# Tuning a minibinder against a DUF493 protein

The target is a DUF493 domain-containing protein from Succinimonas; the sequence here may be a single domain of it.

Target sequence: MIAAAFGEVLNFPCSVKFRFIGENSGELHDNVRKFFTEDLRIVPAEIAPGRISKNGRYLTLNVTVEVSSEDMMNTVYREGARVPLVVHVL

The site spans a sheet face carrying target Lys17, Arg19, Arg51, Tyr58, Thr60 and Val87 to Leu90, a loop from Ile52 to Arg57, and a neighbouring helix bearing Glu70, Met73 and Tyr77. The binder is a helical protein of 94 residues.

Starting design: GEESIRDRIELFLLIPEELADDPEIGALAEGRKEGYSPEEFDSFYRRLDRILDRFDKDFKRIKKSLTPEERREFEEAYKQLRELLRRIAKKLEQ

Folding the sequences together gives this model.
Amino acid sequence: MIAAAFGEVLNFPCSVKFRFIGENSGELHDNVRKFFTEDLRIVPAEIAPGRISKNGRYLTLNVTVEVSSEDMMNTVYREGARVPLVVHVL
Amino acid sequence: GEESIRDRIELFLLIPEELADDPEIGALAEGRKEGYSPEEFDSFYRRLDRILDRFDKDFKRIKKSLTPEERREFEEAYKQLRELLRRIAKKLEQ
């Protein structure tokens, strides 16, 4: 029902932007980078700082990366939220 | 650092801004999104739904202790996420 209703399927590999929202500290960038390079064994094309929360506590990192499969995309959403200092992956 | 209730509010207020700027989420809410599988739509919807559920529970617990401005911000963020989820759910059923 759900997939057929949209009529579109991802053509992997494709470029995807993930939003890693986490605590705004000096280690956040490296923690997110290492998740991709060490755990997933890929190098993101870009990790760019984005929005900062009202009182500066949280930072979004915009990660652009080539995603090779549906399993990889699901892994990023699931395991990315467990990366130290990360609280959500959107 | 330890997360306080006010930290959760600050984090939650950031989320609607991130989603409002995302053209892919807009396309999803309109019922067509190139580049995502149905499993990814469903997974994304469930993550947003859990965030909204947590927000609702936090708000109910602390609403009397919020300043008027914090309450307005909380309520606006809740409304924005609820409407987004409603649009996604409606499109997924079509």
């Amino acid at each position: 029902m759900i997939a057929a209703a949209f009529g579109e399927v991802l053509n992997f590999p494709c470029s995807v932007k993930f939003r890693f929202i986490g605590e705004n500290s000096g280690e956040l960038h490296d923690n997110v980078r290492k998740f991709f390079t060490e755990d997933l064994r890929i190098v993101p094309a870009e990790i760019a700082p984005g929005r900062i929360s009202k009182n500066g506590r949280y930072l979004t990192l915009n990660v652009t990366v080539e995603v090779s499969s549906e399993d990889m995309m699901n892994t990023v959403y699931r395991e990315g939220a467990r990366v130290p200092l990360v609280v959500h992956v959107l | 650092g330890e997360e306080s209730i006010r930290d959760r509010i600050e984090l939650f207020l950031l989320i609607p801004e991130e989603l409002a700027d995302d053209p892919e989420i807009g396309a999803l809410a309109e019922g067509r999104k190139e580049g995502y599988s149905p499993e990814e739509f469903d997974s994304f919807y469930r993550r947003l739904d859990r965030i909204l559920d947590r927000f609702d529970k936090d708000f109910k617990r602390i609403k009397k202790s919020l300043t008027p401005e914090e309450r307005r911000e909380f309520e606006e963020a809740y409304k924005q996420l609820r409407e987004l989820l409603r649009r996604i759910a409606k499109k997924l059923e079509q």

All structures, and all verdicts on whether a mutation strengthens, weakens or preserves binding, come from computation rather than measurement. Each variant is built on the running best and compared with it. Mutations always refer to the binder.

## D7N/E17D/R50S

Q: In helix 1, binder Asp7 lies against target Arg57 and Tyr58, forming a salt bridge with the arginine, while Glu17 pairs with target Arg51. Binder Arg50 has no stable contact. What does D7N/E17D/R50S do?

A: The variant is predicted to bind better and becomes the running best. Asn7 hydrogen-bonds to target Arg57 and makes a backbone hydrogen bond with Tyr58; Asp17 makes one with target Arg51. The binder shifts, bringing its Leu14 onto target Tyr58. A closer fit may outweigh the lost salt bridges, though no single mutation can be credited.

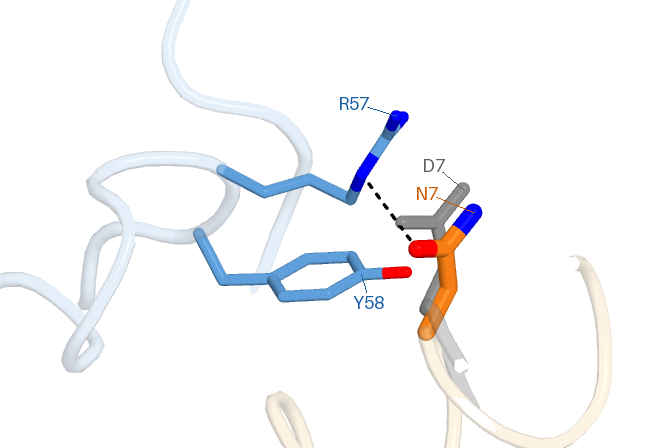
D7N beside target Arg57 and Tyr58, with the old side chain gray, the new one orange and target residues blue. Dashes in these pictures mark polar contacts in a single prediction; the text goes by what most predictions agree on, which may be fewer bonds.

## I25A/P38M/E39K

Q: Binder Ile25 grazes target Arg19, Glu39 grazes target Leu10, Glu70 and Met73, and Pro38 has no lasting partner. How does I25A/P38M/E39K fare?

A: It is predicted to bind far worse. Lys39 gains a salt bridge with target Glu70, but the binder moves, pulling Ser43 off target Tyr77, and Phe44 and Leu48 off target Leu90. The new charge pair apparently cannot repay that helix 3 packing.

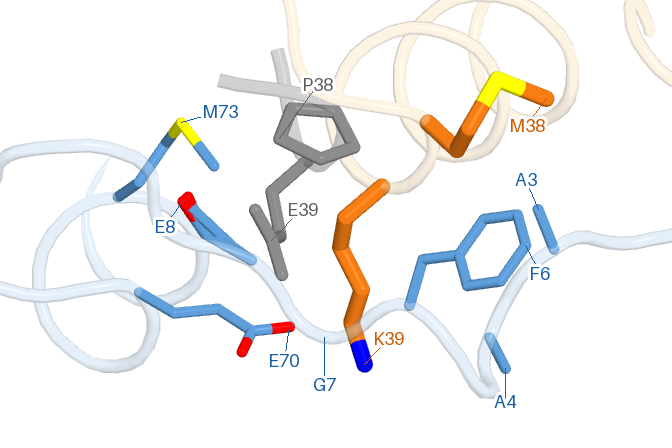
E39K and P38M near target Phe6, Glu70 and Met73.

## L48I/D53K/A89L

Q: Binder Leu48, in helix 3, rests on target Leu90; Asp53 and Ala89 make no regular contact. What follows from L48I/D53K/A89L?

A: The set is predicted to be harmful. None of the new residues holds a contact, and binder Leu14 leaves target Tyr58. Isoleucine branches nearer the backbone than leucine, which may cost it the reach to target Leu90.

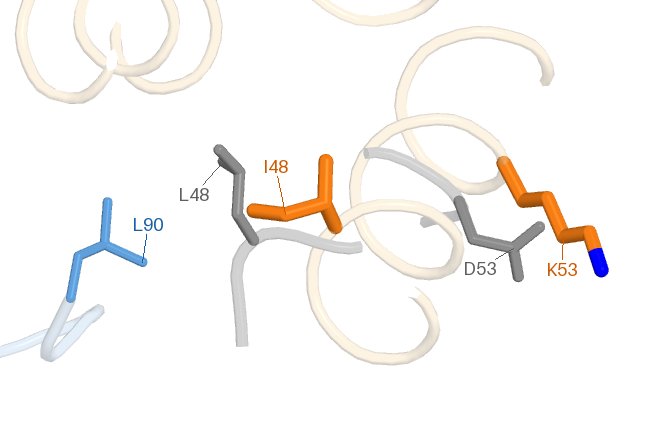
L48I and D53K, shown with target Leu90.

## R8L/E73R/E93Q

Q: Binder Glu73, in helix 4, just brushes target Lys54, while Arg8 and Glu93 have no steady partners. Does R8L/E73R/E93Q matter?

A: Yes: it is predicted to bind much worse, and no reliable bound arrangement emerges. Arg73 might repel target Lys54, but such sparse contacts do not explain so large a change.

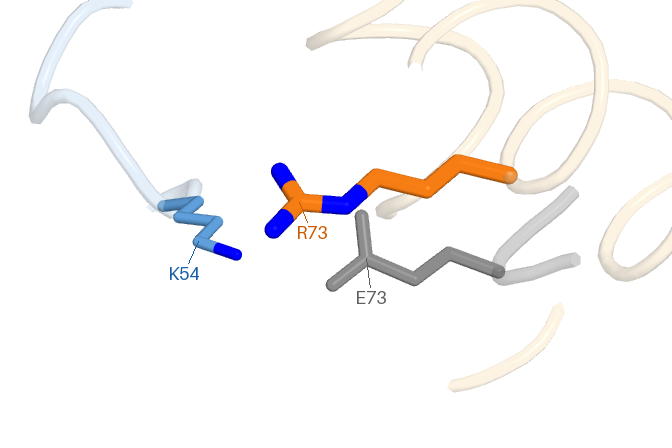
E73R next to target Lys54.

## L14I/L19E/E39D

Q: Binder Leu14 nestles against target Arg51, Ser53 and Tyr58. Leu19 skims target Arg19, and Glu39 skims target Leu10, Glu70 and Met73. What about L14I/L19E/E39D?

A: These mutations are predicted to be very harmful, leaving the binder's placement uncertain. Position 14 is the most engaged of the three, so a shape mismatch there is a plausible cause.

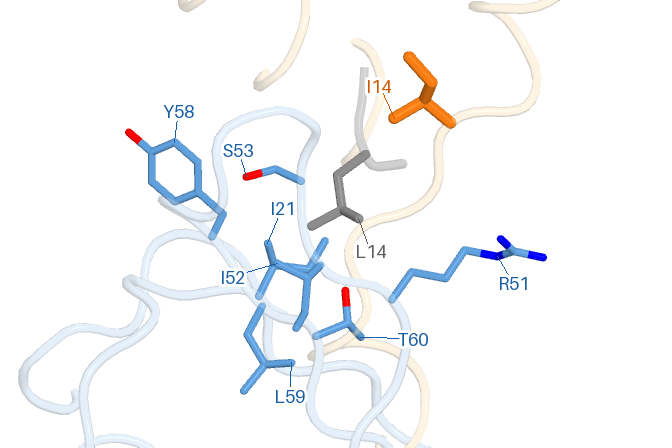
L14I, overlaid on the earlier design's pose, among target Ile21, Arg51, Ser53 and Tyr58.

## G26I/F41K/F55L

Q: Binder Phe55 lightly touches target His88; Gly26 and Phe41 have no consistent contact. What is the effect of G26I/F41K/F55L?

A: The variant is predicted to bind worse. The new side chains stay off the target, yet binder Glu10 loses a hydrogen bond to target Asn55 and Leu14 leaves target Tyr58. Replacing the phenylalanines may disturb the binder's own packing.

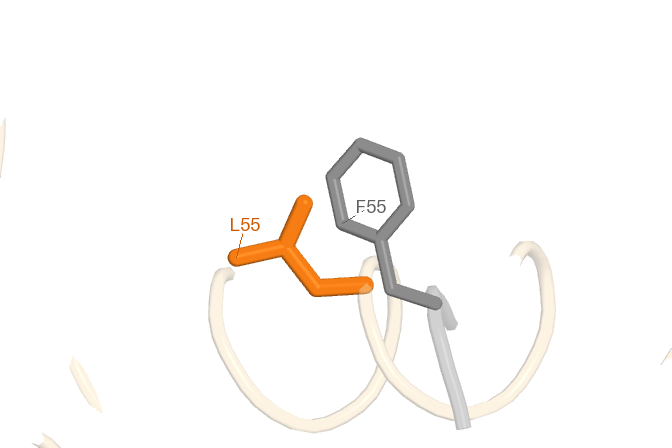
F55L, with the old binder overlaid on the new pose and no target residue near enough to draw.

## D17E/D21Y/P38V

Q: Binder Asp17 leans on target Arg51 and makes a backbone hydrogen bond with it. Asp21 grazes the same arginine, and Pro38 has no firm contact. How does D17E/D21Y/P38V compare?

A: It is predicted to bind worse. Tyr21 settles on target Arg51 and Val38 on target Phe6, but Glu17 now hardly reaches the arginine. The shorter acid may fit better here.

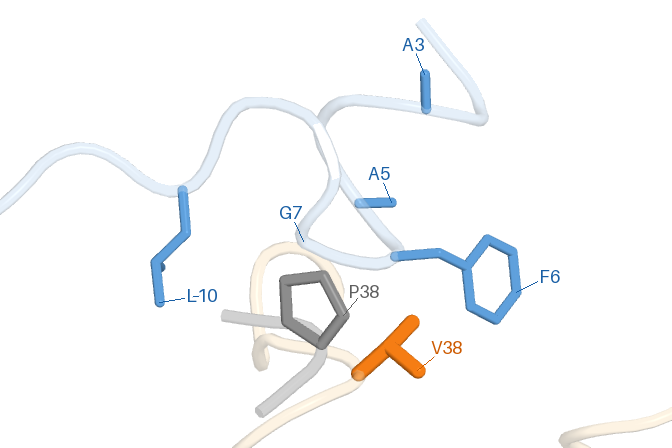
P38V near target Ala5, Phe6 and Leu10.

## E10D/L11F/E93Q

Q: Binder Glu10 hydrogen-bonds to target Ser53 and Asn55 and to the backbone of Asn55, Gly56 and Arg57. Leu11 sits against target Tyr58, Val87 and His88; Glu93 has no stable partner. What happens with E10D/L11F/E93Q?

A: The variant is predicted to bind far worse, with no trustworthy model of the complex. Aspartate may be too short to reach the loop, and phenylalanine too bulky for the leucine's niche.

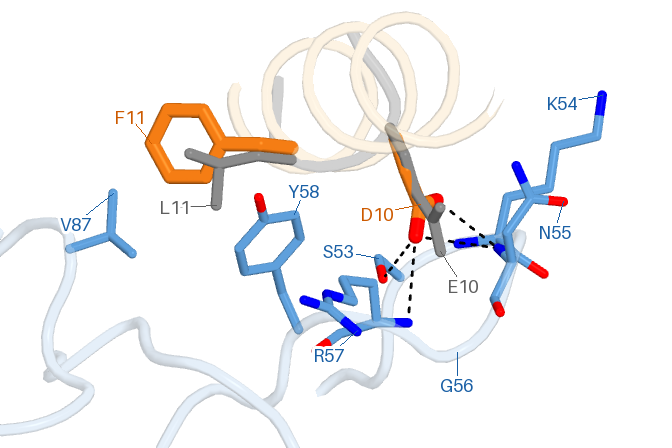
E10D and L11F beside the target's Ser53 to Tyr58 stretch and Val87.

## E10H/P38Y/R54I

Q: Binder Glu10 grips that target loop, Arg54 brushes target His88, and Pro38 makes no lasting contact. What does E10H/P38Y/R54I bring?

A: The mutations are predicted to be strongly harmful, and the binder cannot be placed with confidence. A carboxylate can accept hydrogen bonds from several backbone NH groups at once, which histidine probably cannot imitate.

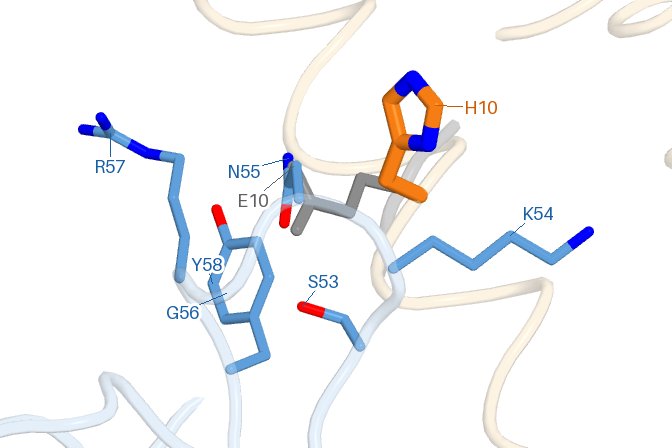
E10H at target residues Ser53 to Tyr58.

## N7D/G35D/F41R

Q: Binder Asn7 hydrogen-bonds with target Arg57 and Tyr58, while Gly35, in a loop, and Phe41 lack steady contacts. Where does N7D/G35D/F41R lead?

A: It is predicted to bind much worse, without a convincing docked structure. The starting design accommodated Asp7, so suspicion falls more on losing a flexible glycine or an aromatic that may support the fold.

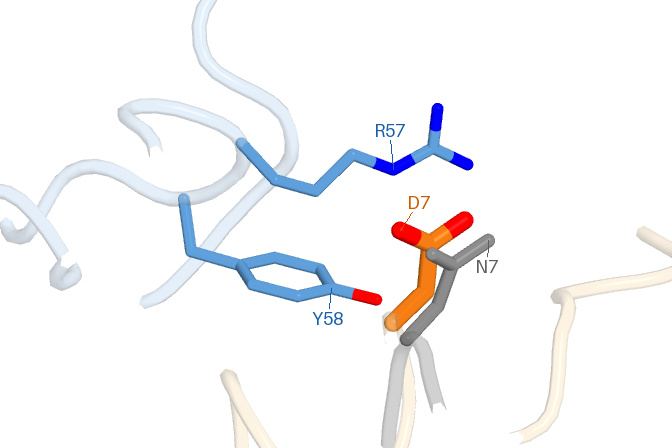
N7D beside target Arg57 and Tyr58.

## R47I/R54T/L92Y

Q: Binder Arg47 lies on target Tyr77, Arg54 grazes target His88, and Leu92 has no regular partner. How does R47I/R54T/L92Y do?

A: This combination is predicted to be harmful. Ile47 meets target Met1 instead of Tyr77, and binder Leu48 comes off target Leu90. A short, branched side chain may be less able to lie along the tyrosine ring.

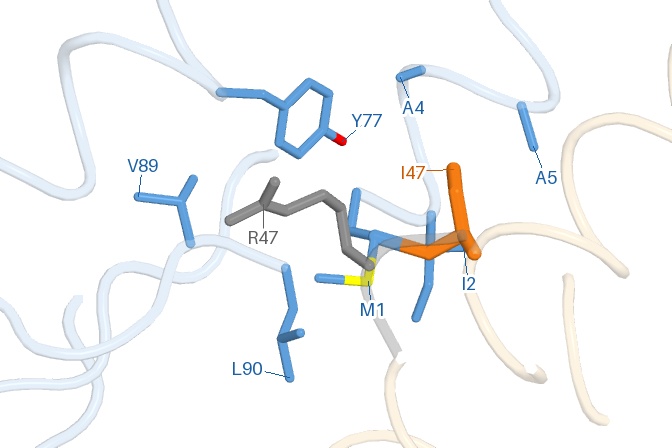
R47I among target Met1, Tyr77, Val89 and Leu90.

## G1S/D17E/F44V

Q: Binder Phe44 covers target Leu90, Asp17 engages target Arg51, and Gly1 has no fixed contact. What comes of G1S/D17E/F44V?

A: The variant is predicted to bind worse, although Glu17 forms a salt bridge with target Arg51. Val44 turns to target Ala5 and Phe6, while binder Ser43 and Leu48 lose target Tyr77 and Leu90. Helix 3 may need the large ring to stay seated.

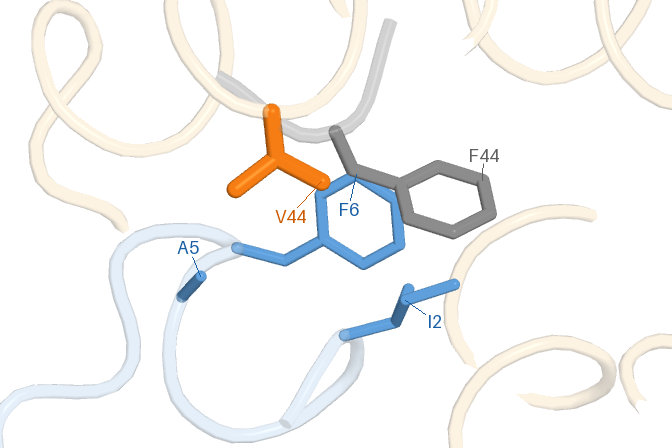
F44V near target Ile2, Ala5 and Phe6, with the old binder overlaid on the new pose.

## E18V/Y45R/R47Q

Q: Binder Glu18 touches target Thr60 and hydrogen-bonds to target Asn62 and the Arg51 backbone. Arg47 lies on target Tyr77; Tyr45 has no stable contact. What is the verdict on E18V/Y45R/R47Q?

A: The set is predicted to be helpful and gives the new running best. Val18 tucks against target Arg19, Arg51 and Thr60, and Gln47 retains the Tyr77 contact. Arginines have long nonpolar stems, so a compact hydrophobic residue may suit this charged patch, though valine is not tested alone.

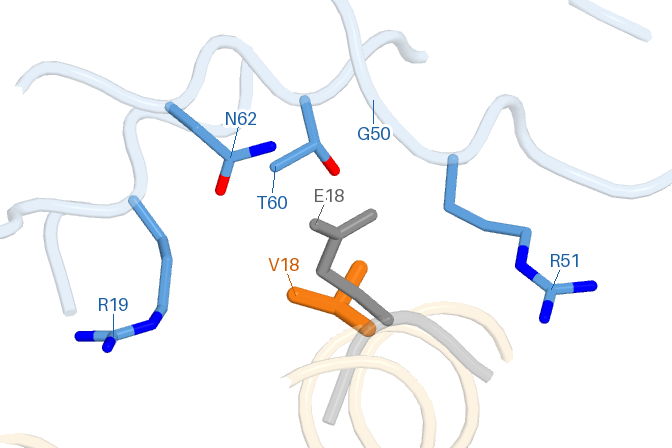
E18V among target Arg19, Arg51, Thr60 and Asn62.

## D21N/E34T/F41K

Q: Binder Asp21 now forms a salt bridge with target Arg51, while Glu34 and Phe41 hold no contact. What does D21N/E34T/F41K change?

A: The variant is predicted to bind far worse. Asn21 still touches target Arg51 and binder Asp17 takes over the salt bridge, but the binder shifts and Asn7 loses its bond with target Tyr58. Phe41 is again replaced, suggesting an indirect structural cost.

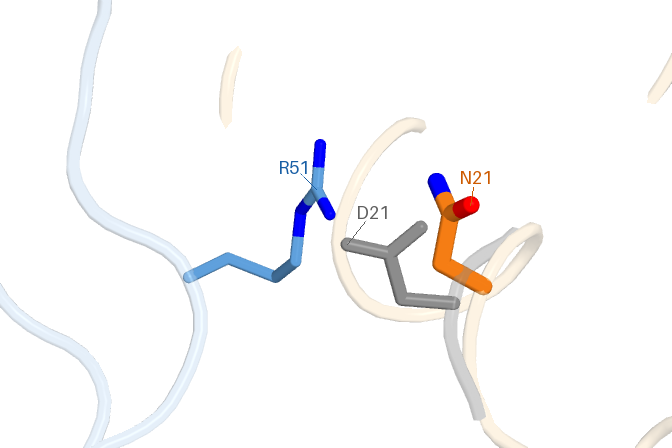
D21N beside target Arg51.

## V18Q/I25Q/F44I

Q: Binder Val18 fits against target Arg19, Arg51 and Thr60, Ile25 against target Arg19, and Phe44 against target Leu90. How does V18Q/I25Q/F44I turn out?

A: It is predicted to be very harmful. Gln18 hydrogen-bonds to target Thr60 but leaves Arg19, which Gln25 only skims. Ile44 moves to target Tyr77. Lost nonpolar cover on target Arg19 and Leu90 is a likely reason.

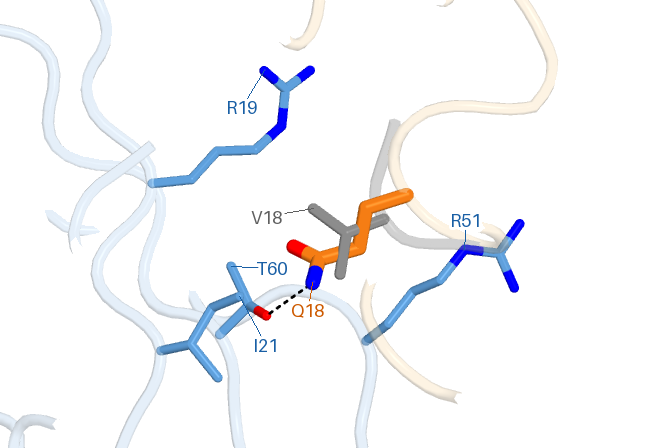
V18Q among target Arg19, Ile21, Arg51 and Thr60.

## L11I/D22W/R46N

Q: Binder Leu11 contacts target Tyr58, Val87 and His88; Asp22, in a loop, pairs with target Lys17 and Arg19; Arg46 brushes target Asn74. What results from L11I/D22W/R46N?

A: The variant is predicted to bind much worse. Ile11 loses target His88, and Trp22 trades its salt bridges for contact with target Ile2, Arg19 and Leu90. The added bulk seemingly cannot replace the charge pairing and the leucine's fit.

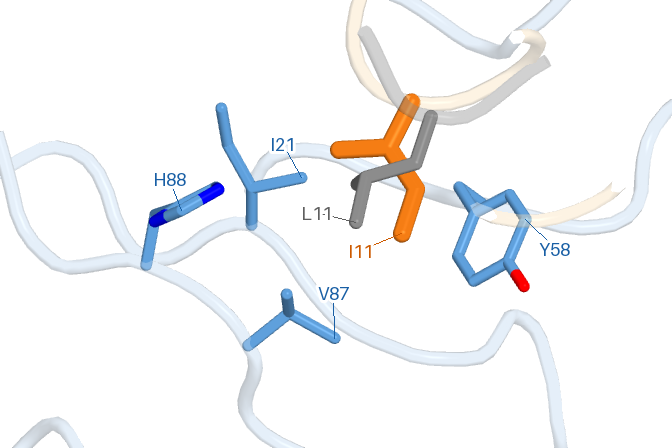
L11I with target Ile21, Tyr58, Val87 and His88.

## Y36L/S43A/Q47Y

Q: Binder Ser43 sits against target Met73 and Tyr77, Gln47 also touches that tyrosine, and Tyr36 grazes target Val9. What about Y36L/S43A/Q47Y?

A: These mutations are predicted to be severely harmful. Leu36 finds target Phe6, but Ala43 and Tyr47 keep only glancing contacts, neither with target Tyr77. Losing that foothold may explain why the binder moves.

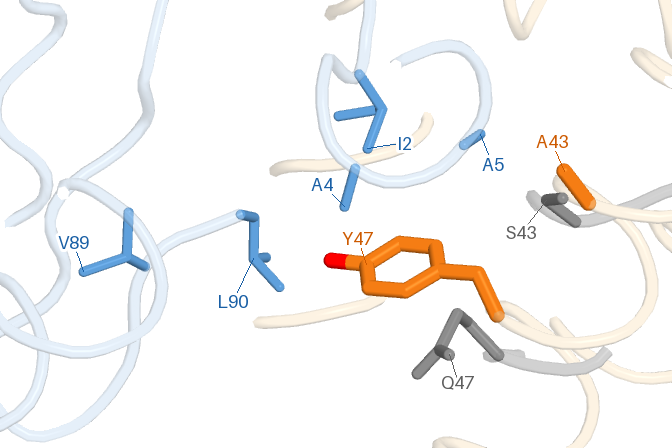
Q47Y and S43A near target Ala4, Ala5, Val89 and Leu90, with the old binder overlaid on the new pose.

## L19V/D21N/E24D

Q: Binder Leu19 skims target Arg19 and Asp21 pairs with target Arg51. Glu24 touches target Lys17 and forms a salt bridge with target Arg19. How does L19V/D21N/E24D fare?

A: It is predicted to bind better and is carried forward. Val19 and Asp24 have no steady contacts, while Asn21 rests on target Arg51. Binder Asp17 picks up the salt bridge to that arginine, and Leu14 gains target Ile52, perhaps tightening the fit. D21N thus appears with opposite outcomes, so its companions evidently matter.

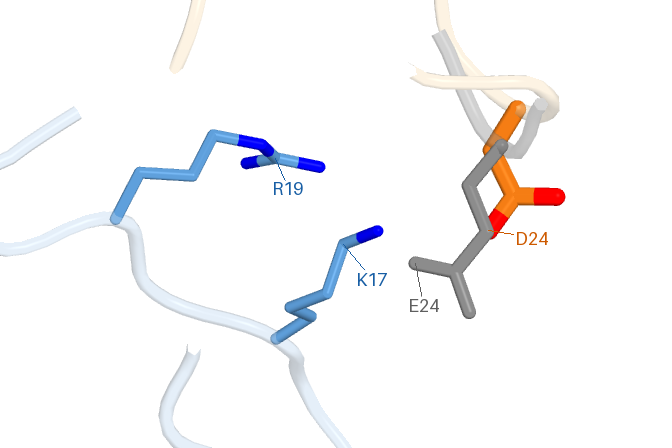
E24D near target Lys17 and Arg19.

## What this target wants

The best design overall combines D7N/E17D/R50S, E18V/Y45R/R47Q and L19V/D21N/E24D. It is predicted to bind far better than the start, with a confidently modelled interface.

Final design: GEESIRNRIELFLLIPDVVANDPDIGALAEGRKEGYSPEEFDSFRRQLDSILDRFDKDFKRIKKSLTPEERREFEEAYKQLRELLRRIAKKLEQ

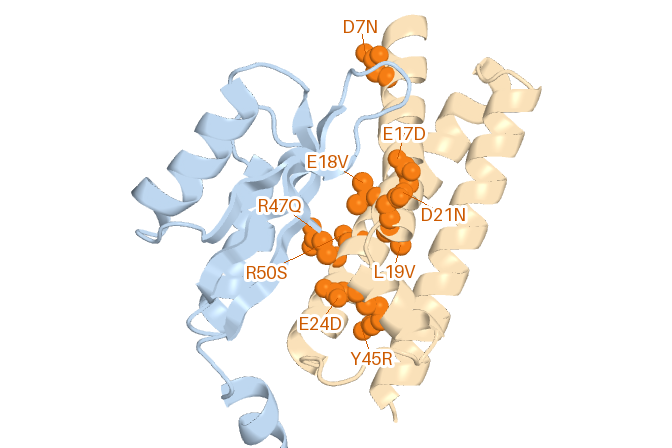
The final complex, with the target pale blue, the binder pale orange and side chains that differ from the start as orange spheres.

Because mutations came in groups, individual preferences remain inferences. On binder helix 1, the predictions favor Glu10 to hydrogen-bond with the target's Ser53 to Arg57 loop, leucines at 11 and 14 around target Tyr58, and a neutral amide at 7 beside target Arg57. The target's basic patch seems best met by a mixture: a short acid at 17 for Arg51, a compact hydrophobe at 18 between Arg19 and Arg51, and an acid at 22 for Lys17 and Arg19.

On helix 3, the predictions favor large nonpolar Phe44 and Leu48, alongside binder Ile51, over target Leu90. Small Ser43 and slender, polar Gln47 lie against target Tyr77, with the glutamine also bonding to the target Val89 backbone.

The predictions argue against replacing binder Glu10, swapping the interface leucines for isoleucine, shrinking Phe44, or putting a charge in place of Phe41, even though it makes no steady target contact. They also discourage gaining a salt bridge at the expense of the packing that seats the two helices.